Researcher: The target is a putative effector protein from Ceratobasidium: MKSFALALTTALTIFQLSFAAPAPVVNIRDCPSIPSTADPAIRDQVYRITQSRGVTAKVLLATFETAWIESHVNNLPCGDQDSIGVFQQRPSQGWGSYDQIMNVDYSTNKVCH

The starting nanobody, numbered sequentially, is: QVQLVESGGGSAQPGGSLRLSCAVSGSLSSIRSVGWFRQAPGKQRELVARIYTVGDWTNYADSVKGRFTISRDNGWNTVYLQSNSLKPEDSAVYYCNVLYYYPGSTELYEYWGQGTQVTVSS

A model of the two together, with the target as the first chain:
């Protein structure tokens, strides 16, 4: 009787399915320090986009006041909760995707509207 | 979907260096940041360094500033932690971490690597 019916259960394994299952992250606090001065390139980009939309002087001032208060006019990759970008817009509040909000043309157009 | 493969751990003498690598695959436009965390026995996991995909913004723990450098290759296929002037206090399991968005989702997701041991002899 010889059969090694070596049960081949290739169990091999499959284990690897080692699970790195993703989970939604609710709160991120590891944001870089906000610079104390505006980023000149971002400032100029916000200005050009706002001017190209023909907004009133009041809207232009409000746009820059928001950018200063929220980010010191820097395109921040993080913030409180899921806030991101120059205007600290939140994807979860309907402002757009991460990639959209981090595009300063998009985010400026959204806030001027 | 994003996937992670860590490498580069091992033993070092005090004052020595190690370079950790985290190979990242998946859609790069969905990745918000890649970082390194560490956990020593009996301690909580702590941030070591993080690099963001927009603007290459970085954040470092105070305990590693000036000694450790996080960097990436041009394609964001690999993120590195160059760990210089190593001390016995740097001994820990080091984990790669990715924050990202699935296409079409507004929720932020997080993946952890399996960890790589760094041991600095005393």

Modeller: All structures here are predicted, and the binding outcomes are computed from them rather than measured.

Researcher: What do Tyr52→His and Tyr111→Asp do? Binder Tyr52, in CDR2, rests on target Pro32, Pro77 and Cys78, and Tyr111, in CDR3, on target Ala20 and Pro22.

Modeller: Against the starting design, our reference, they are predicted to be very damaging. No reliable pose emerges, perhaps because smaller, polar side chains cover prolines poorly.

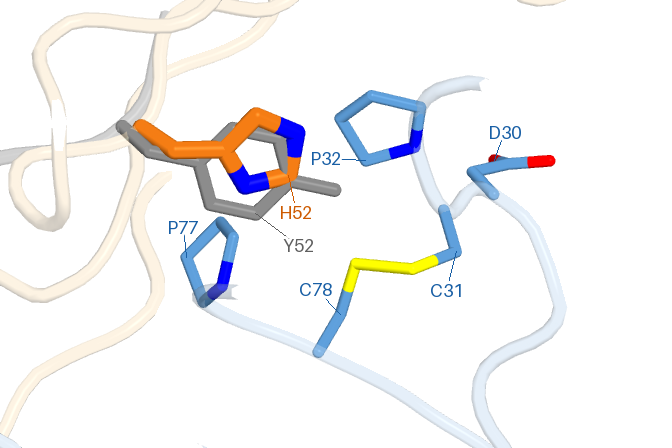
Tyr52→His overlaid on the reference pose near target Pro32, Pro77 and Cys78, with the old side chain gray, the new orange and target residues blue. These views use one predicted model apiece and draw its polar contacts as dashes; the discussion ignores those that don't recur across predictions.

Researcher: And Arg32→Ser with Tyr111→Asn? Binder Arg32, in CDR1, hydrogen-bonds to the target's Pro77 backbone and touches its Cys78 and Tyr98.

Modeller: Predicted binding is weaker, and the pose uncertain. Serine may fall short of Pro77, though losing the ring at 111 could also matter.

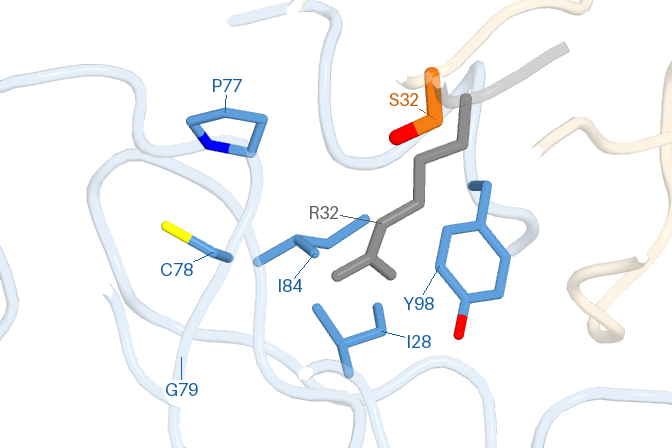
Arg32→Ser near target Pro77, Cys78 and Tyr98.

Researcher: What about Thr53→Lys, Val54→Ile, Trp57→Tyr and Tyr100→Ala? In CDR2, Val54 meets target Tyr98 and Met102, while Trp57 spans target Pro32, Pro35, Asn74, Leu76 and Pro77. Thr53 and Tyr100 make little or no contact.

Modeller: The predicted effect is strongly negative, with no dependable pose. Losing tryptophan's broad surface is one plausible cause.

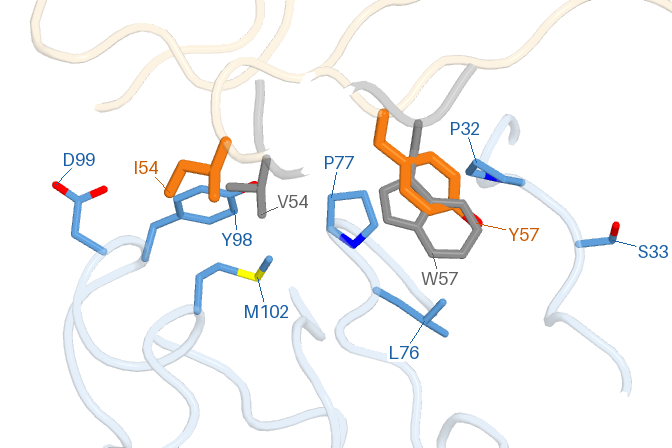
Trp57→Tyr and Val54→Ile near target Pro32, Pro77 and Met102.

Researcher: Take Ser29→Ala, Ile31→Val, Leu108→Tyr and Tyr109→Arg. The CDR1 pair hardly touches the target. In CDR3, Leu108 pairs backbones with target Val25 and contacts Ile28, while Tyr109 lies along target Pro22, Ala23 and Pro24.

Modeller: These are predicted to be tolerated, with little change, so the reference stays. The pose shifts: Tyr108 touches Val25 without the backbone bond, and Arg109 disengages. Binder Glu110 gains target Val26, possibly compensating.

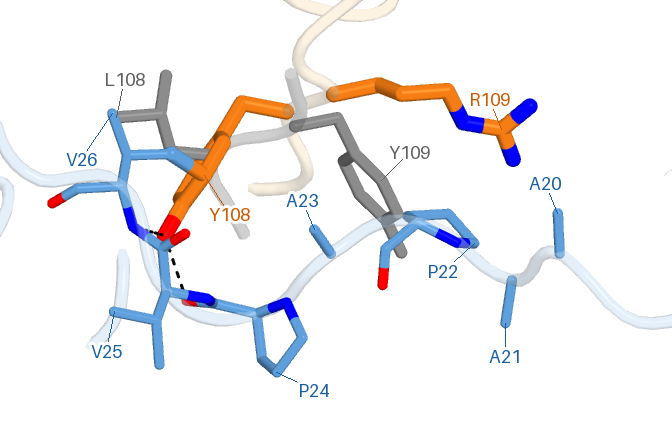
Leu108→Tyr and Tyr109→Arg near target Pro22, Pro24 and Val25.

Researcher: Suppose Trp57→Tyr comes with Val54→Ser, at the valine touching target Tyr98 and Met102?

Modeller: That is predicted to diminish binding, leaving the pose unresolved. Both replacements remove nonpolar surface, which this patch probably needs.

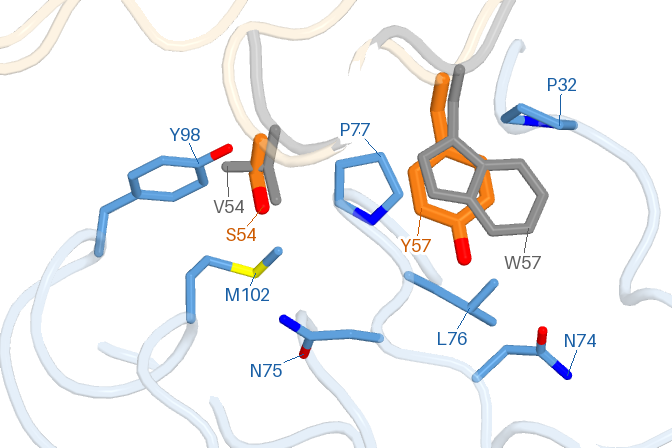
Trp57→Tyr and Val54→Ser near target Leu76, Pro77 and Met102.

Researcher: How about Ser29→Thr and Arg32→Tyr? Binder Ser29 grazes target Asp99, and Arg32 bonds to the target's Pro77 backbone.

Modeller: Predicted binding is much stronger, and this becomes the reference. Tyr32 retains that bond and packs against target Ile28, Pro77 and Tyr98, while Thr29 has no steady contact. Binder Val54 loses target Tyr98, but in CDR3, Tyr101 and Gly104 gain target Asp99, and Ser105 pairs backbones with Tyr98. Tyrosine may suit this nonpolar patch by combining a ring with a hydrogen-bond donor.

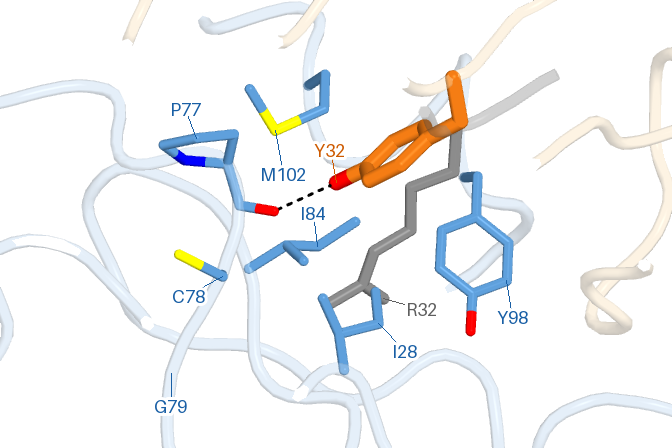
Arg32→Tyr near target Ile28, Pro77 and Tyr98.

Researcher: From there, what of Tyr32→Phe and Tyr101→Leu, at the residues touching target Pro77 and Asp99 respectively?

Modeller: They are predicted to be severely damaging, and no convincing pose remains. Phenylalanine lacks the hydroxyl for bonding to Pro77, although Leu101 may share the blame.

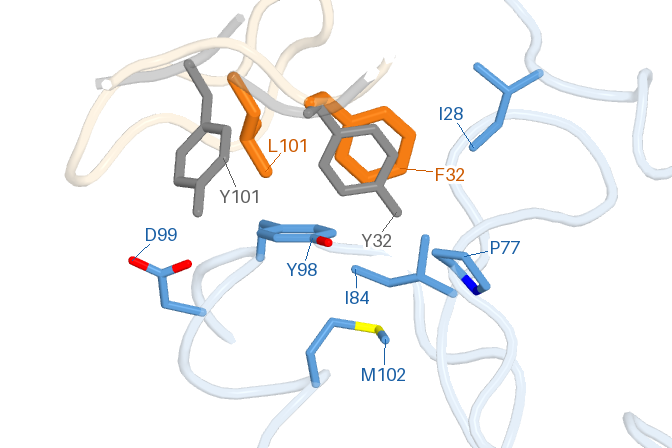
Tyr32→Phe and Tyr101→Leu near target Pro77, Tyr98 and Asp99.

Researcher: And Tyr32→Ile with Gly104→Lys? The binder glycine's backbone bonds to target Asp99.

Modeller: Predicted binding is far weaker, with no trustworthy pose. Isoleucine offers neither ring nor hydroxyl, and lysine may not fit the loop shape that glycine allows.

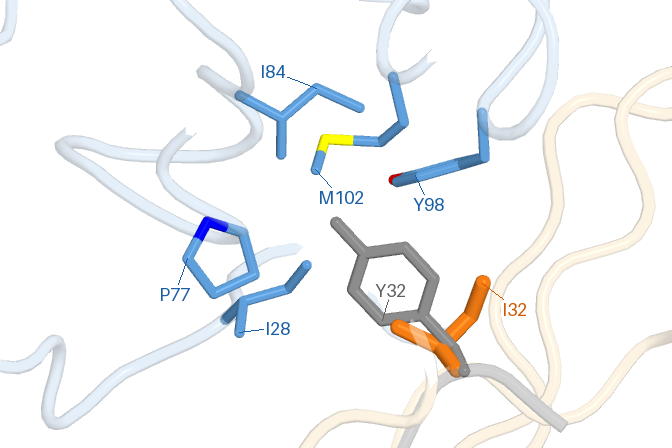
Tyr32→Ile overlaid on the reference pose near target Ile28, Pro77 and Tyr98.

Researcher: Consider Asn59→Arg and Tyr101→Phe. Binder Asn59, in CDR2, bonds to the target's Asp30 backbone and touches its Pro32.

Modeller: The predicted effect is sharply negative. Yet Arg59 keeps both contacts, and Phe101 still meets target Asp99, so the contacts leave this unexplained.

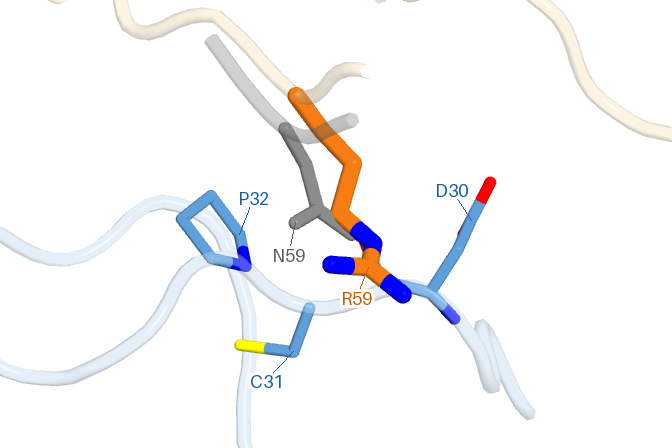
Asn59→Arg near target Asp30, Cys31 and Pro32.

Researcher: What about Tyr52→Trp, Asn59→Gly, Leu108→Tyr and Tyr109→Leu? Here Tyr52 touches target Ile28, Pro77 and Cys78, Leu108 holds target Val25, Ile28 and Tyr98, and Tyr109 meets target Pro24.

Modeller: Together they are predicted to diminish binding. In a shifted pose, Trp52 gains target Pro32 and a bond to Pro77, but the hydrogen bonds at 59 and 108 vanish and Leu109 disengages. Those losses may outweigh the gains.

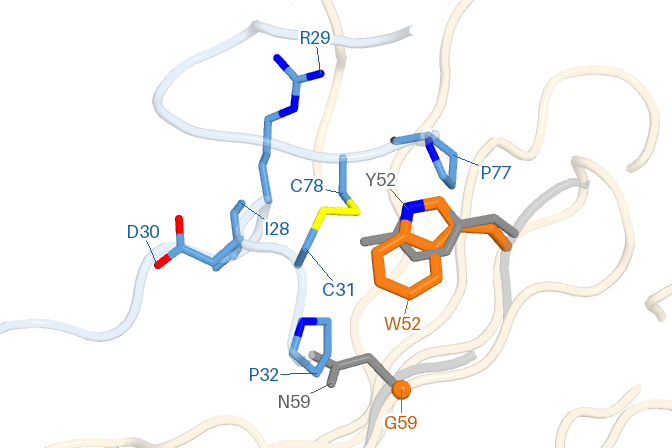
Tyr52→Trp and Asn59→Gly near target Asp30, Pro32 and Pro77.

Researcher: Take Tyr52→Gly, Tyr101→Phe, Ser105→His and Leu108→Ser. Binder Ser105 and Leu108 pair backbones with target Tyr98 and Val25 respectively.

Modeller: This mutant is predicted to be highly damaging and cannot be placed reliably. Stripping side chains from 52 and 108 probably sacrifices nonpolar packing.

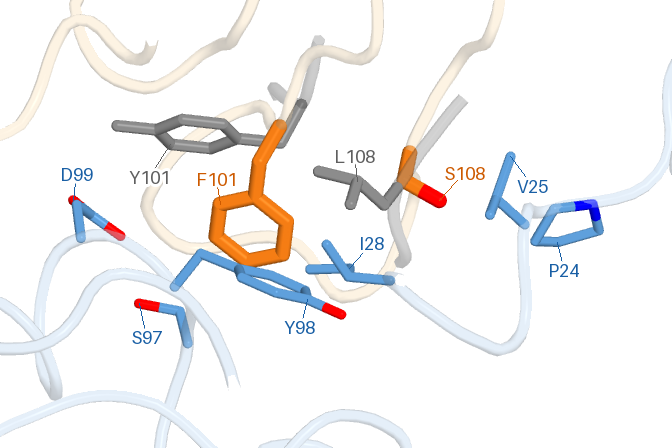
Leu108→Ser and Tyr101→Phe overlaid on the reference pose near target Val25, Tyr98 and Asp99.

Researcher: And Arg50→Ile, Asn59→Lys, Tyr101→Phe and Leu108→Ile? Of these binder residues, only Arg50, in CDR2, lacks steady target contact.

Modeller: Predicted binding is much weaker, with the pose in doubt. Every mutant replacing Tyr101 so far fares badly, but none isolates it.

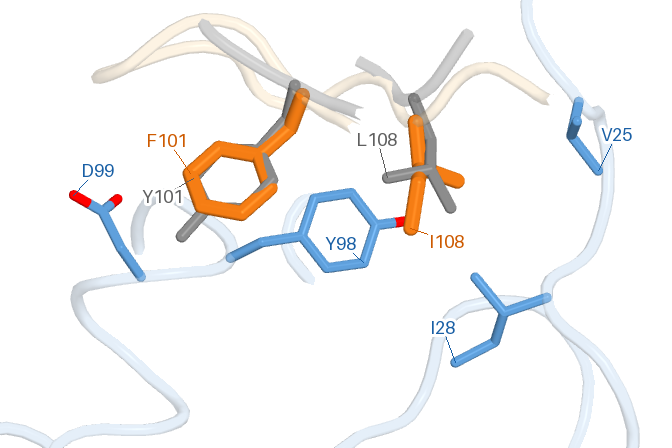
Leu108→Ile and Tyr101→Phe near target Val25, Ile28 and Asp99.

Researcher: What of Tyr52→Thr, at the ring against target Pro77, with Glu107→Val, where CDR3 touches target Pro24?

Modeller: The predicted effect is heavily negative, and no clear pose forms. As with histidine and glycine, position 52 may be left too small.

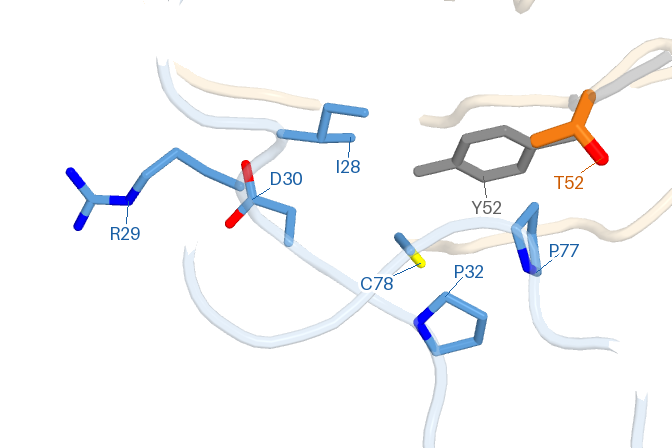
Tyr52→Thr overlaid on the reference pose near target Ile28, Pro77 and Cys78.

Researcher: Suppose Tyr52→Trp comes with Tyr100→Glu, at a CDR3 position without steady target contact?

Modeller: This is predicted to boost binding, making it the reference. Trp52 keeps target Pro77 and Cys78 and trades Ile28 for Pro32. Glu100 remains unengaged, and binder Glu107 loses target Pro24. The larger ring may bridge the prolines better, though either replacement could contribute.

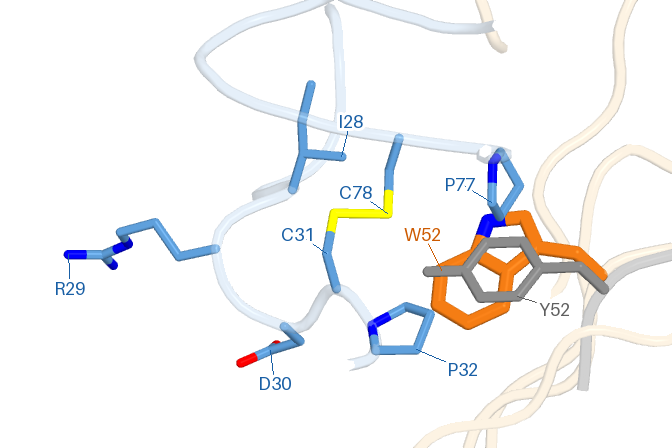
Tyr52→Trp near target Pro32, Pro77 and Cys78.

Researcher: How about Leu28→Ile, Asp56→Asn, Pro103→Ile and Ser105→Gly? The first two have no steady contact. In CDR3, Pro103 brushes target Asp99, and Ser105 pairs backbones with target Tyr98.

Modeller: The set is predicted to be advantageous and becomes the reference. Ile103 packs against Asp99 as binder Tyr101 leaves it, Gly105 keeps the backbone bond, and binder Glu107 regains target Pro24. The other two replacements stay unengaged. CDR3 may settle better against the target's helix.

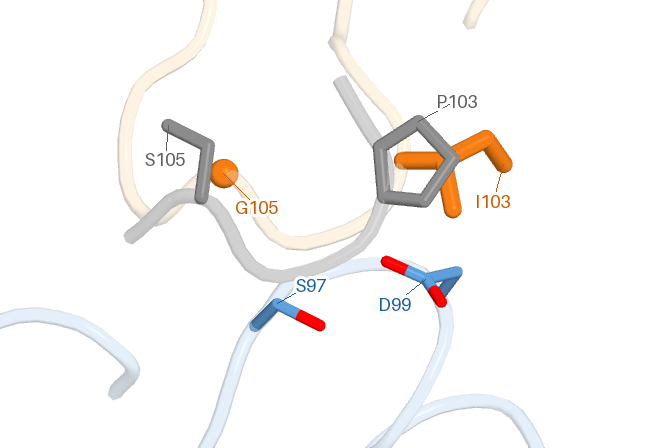
Ser105→Gly and Pro103→Ile near target Ser97 and Asp99.

Researcher: And Trp52→Tyr with Tyr109→Val? Trp52 covers target Pro32, Pro77 and Cys78, and Tyr109 target Pro22 and Pro24.

Modeller: Predicted binding is far weaker. The pose shifts, Tyr52 and binder Trp57 lose Pro32, and Val109 disengages. Binder Leu47 and Arg50 also release target Asp30, breaking Arg50's salt bridge. Shrinking both residues may loosen the fit, although tyrosine served at 52 earlier.

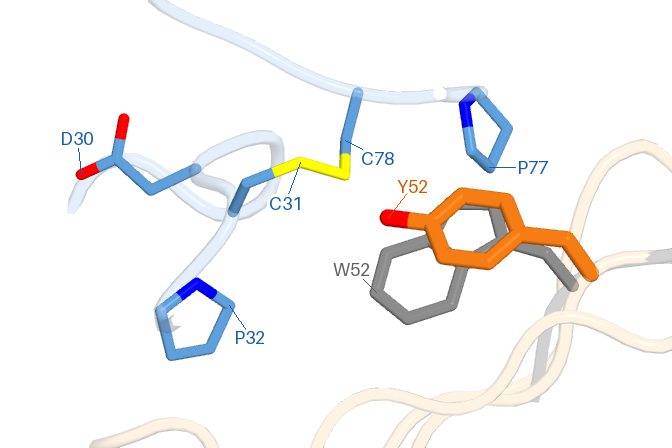
Trp52→Tyr near target Asp30, Pro32 and Pro77.

Researcher: Which design is best overall?

Modeller: The one carrying Leu28→Ile, Ser29→Thr, Arg32→Tyr, Tyr52→Trp, Asp56→Asn, Tyr100→Glu, Pro103→Ile and Ser105→Gly. Its modelled interface is confident, and its predicted binding is much stronger than the starting design's.

Its sequence is: QVQLVESGGGSAQPGGSLRLSCAVSGSITSIYSVGWFRQAPGKQRELVARIWTVGNWTNYADSVKGRFTISRDNGWNTVYLQSNSLKPEDSAVYYCNVLEYYIGGTELYEYWGQGTQVTVSS

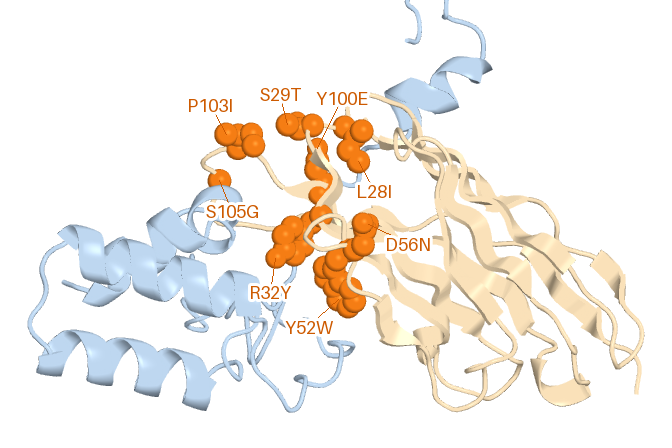
The final complex, with the target pale blue, the binder pale orange and side chains differing from the start as orange spheres.

Researcher: What does this target want from a binder?

Modeller: The predictions favor large aromatics on its proline-rich loops: binder Trp52 and Trp57 over target Pro32 and Pro77, and Tyr32 supplying both a ring and a bond to Pro77's backbone. Around target Asp30, they favor keeping Asn59's hydrogen bonds and Arg50's salt bridge.

In CDR3, they favor Tyr101 and Ile103 against target Tyr98 and Asp99, with backbone bonds from Gly104 and Gly105 to that helix and from Leu108 to target Val25. Tyr109 and Tyr111 cover target Pro22, though one mutant tolerates replacing 108 and 109.

They disfavor smaller side chains at binder 32, 52, 57 and 111, and replacing Asn59 or Tyr101. Since the replacements all come in combinations, each individual preference remains an inference.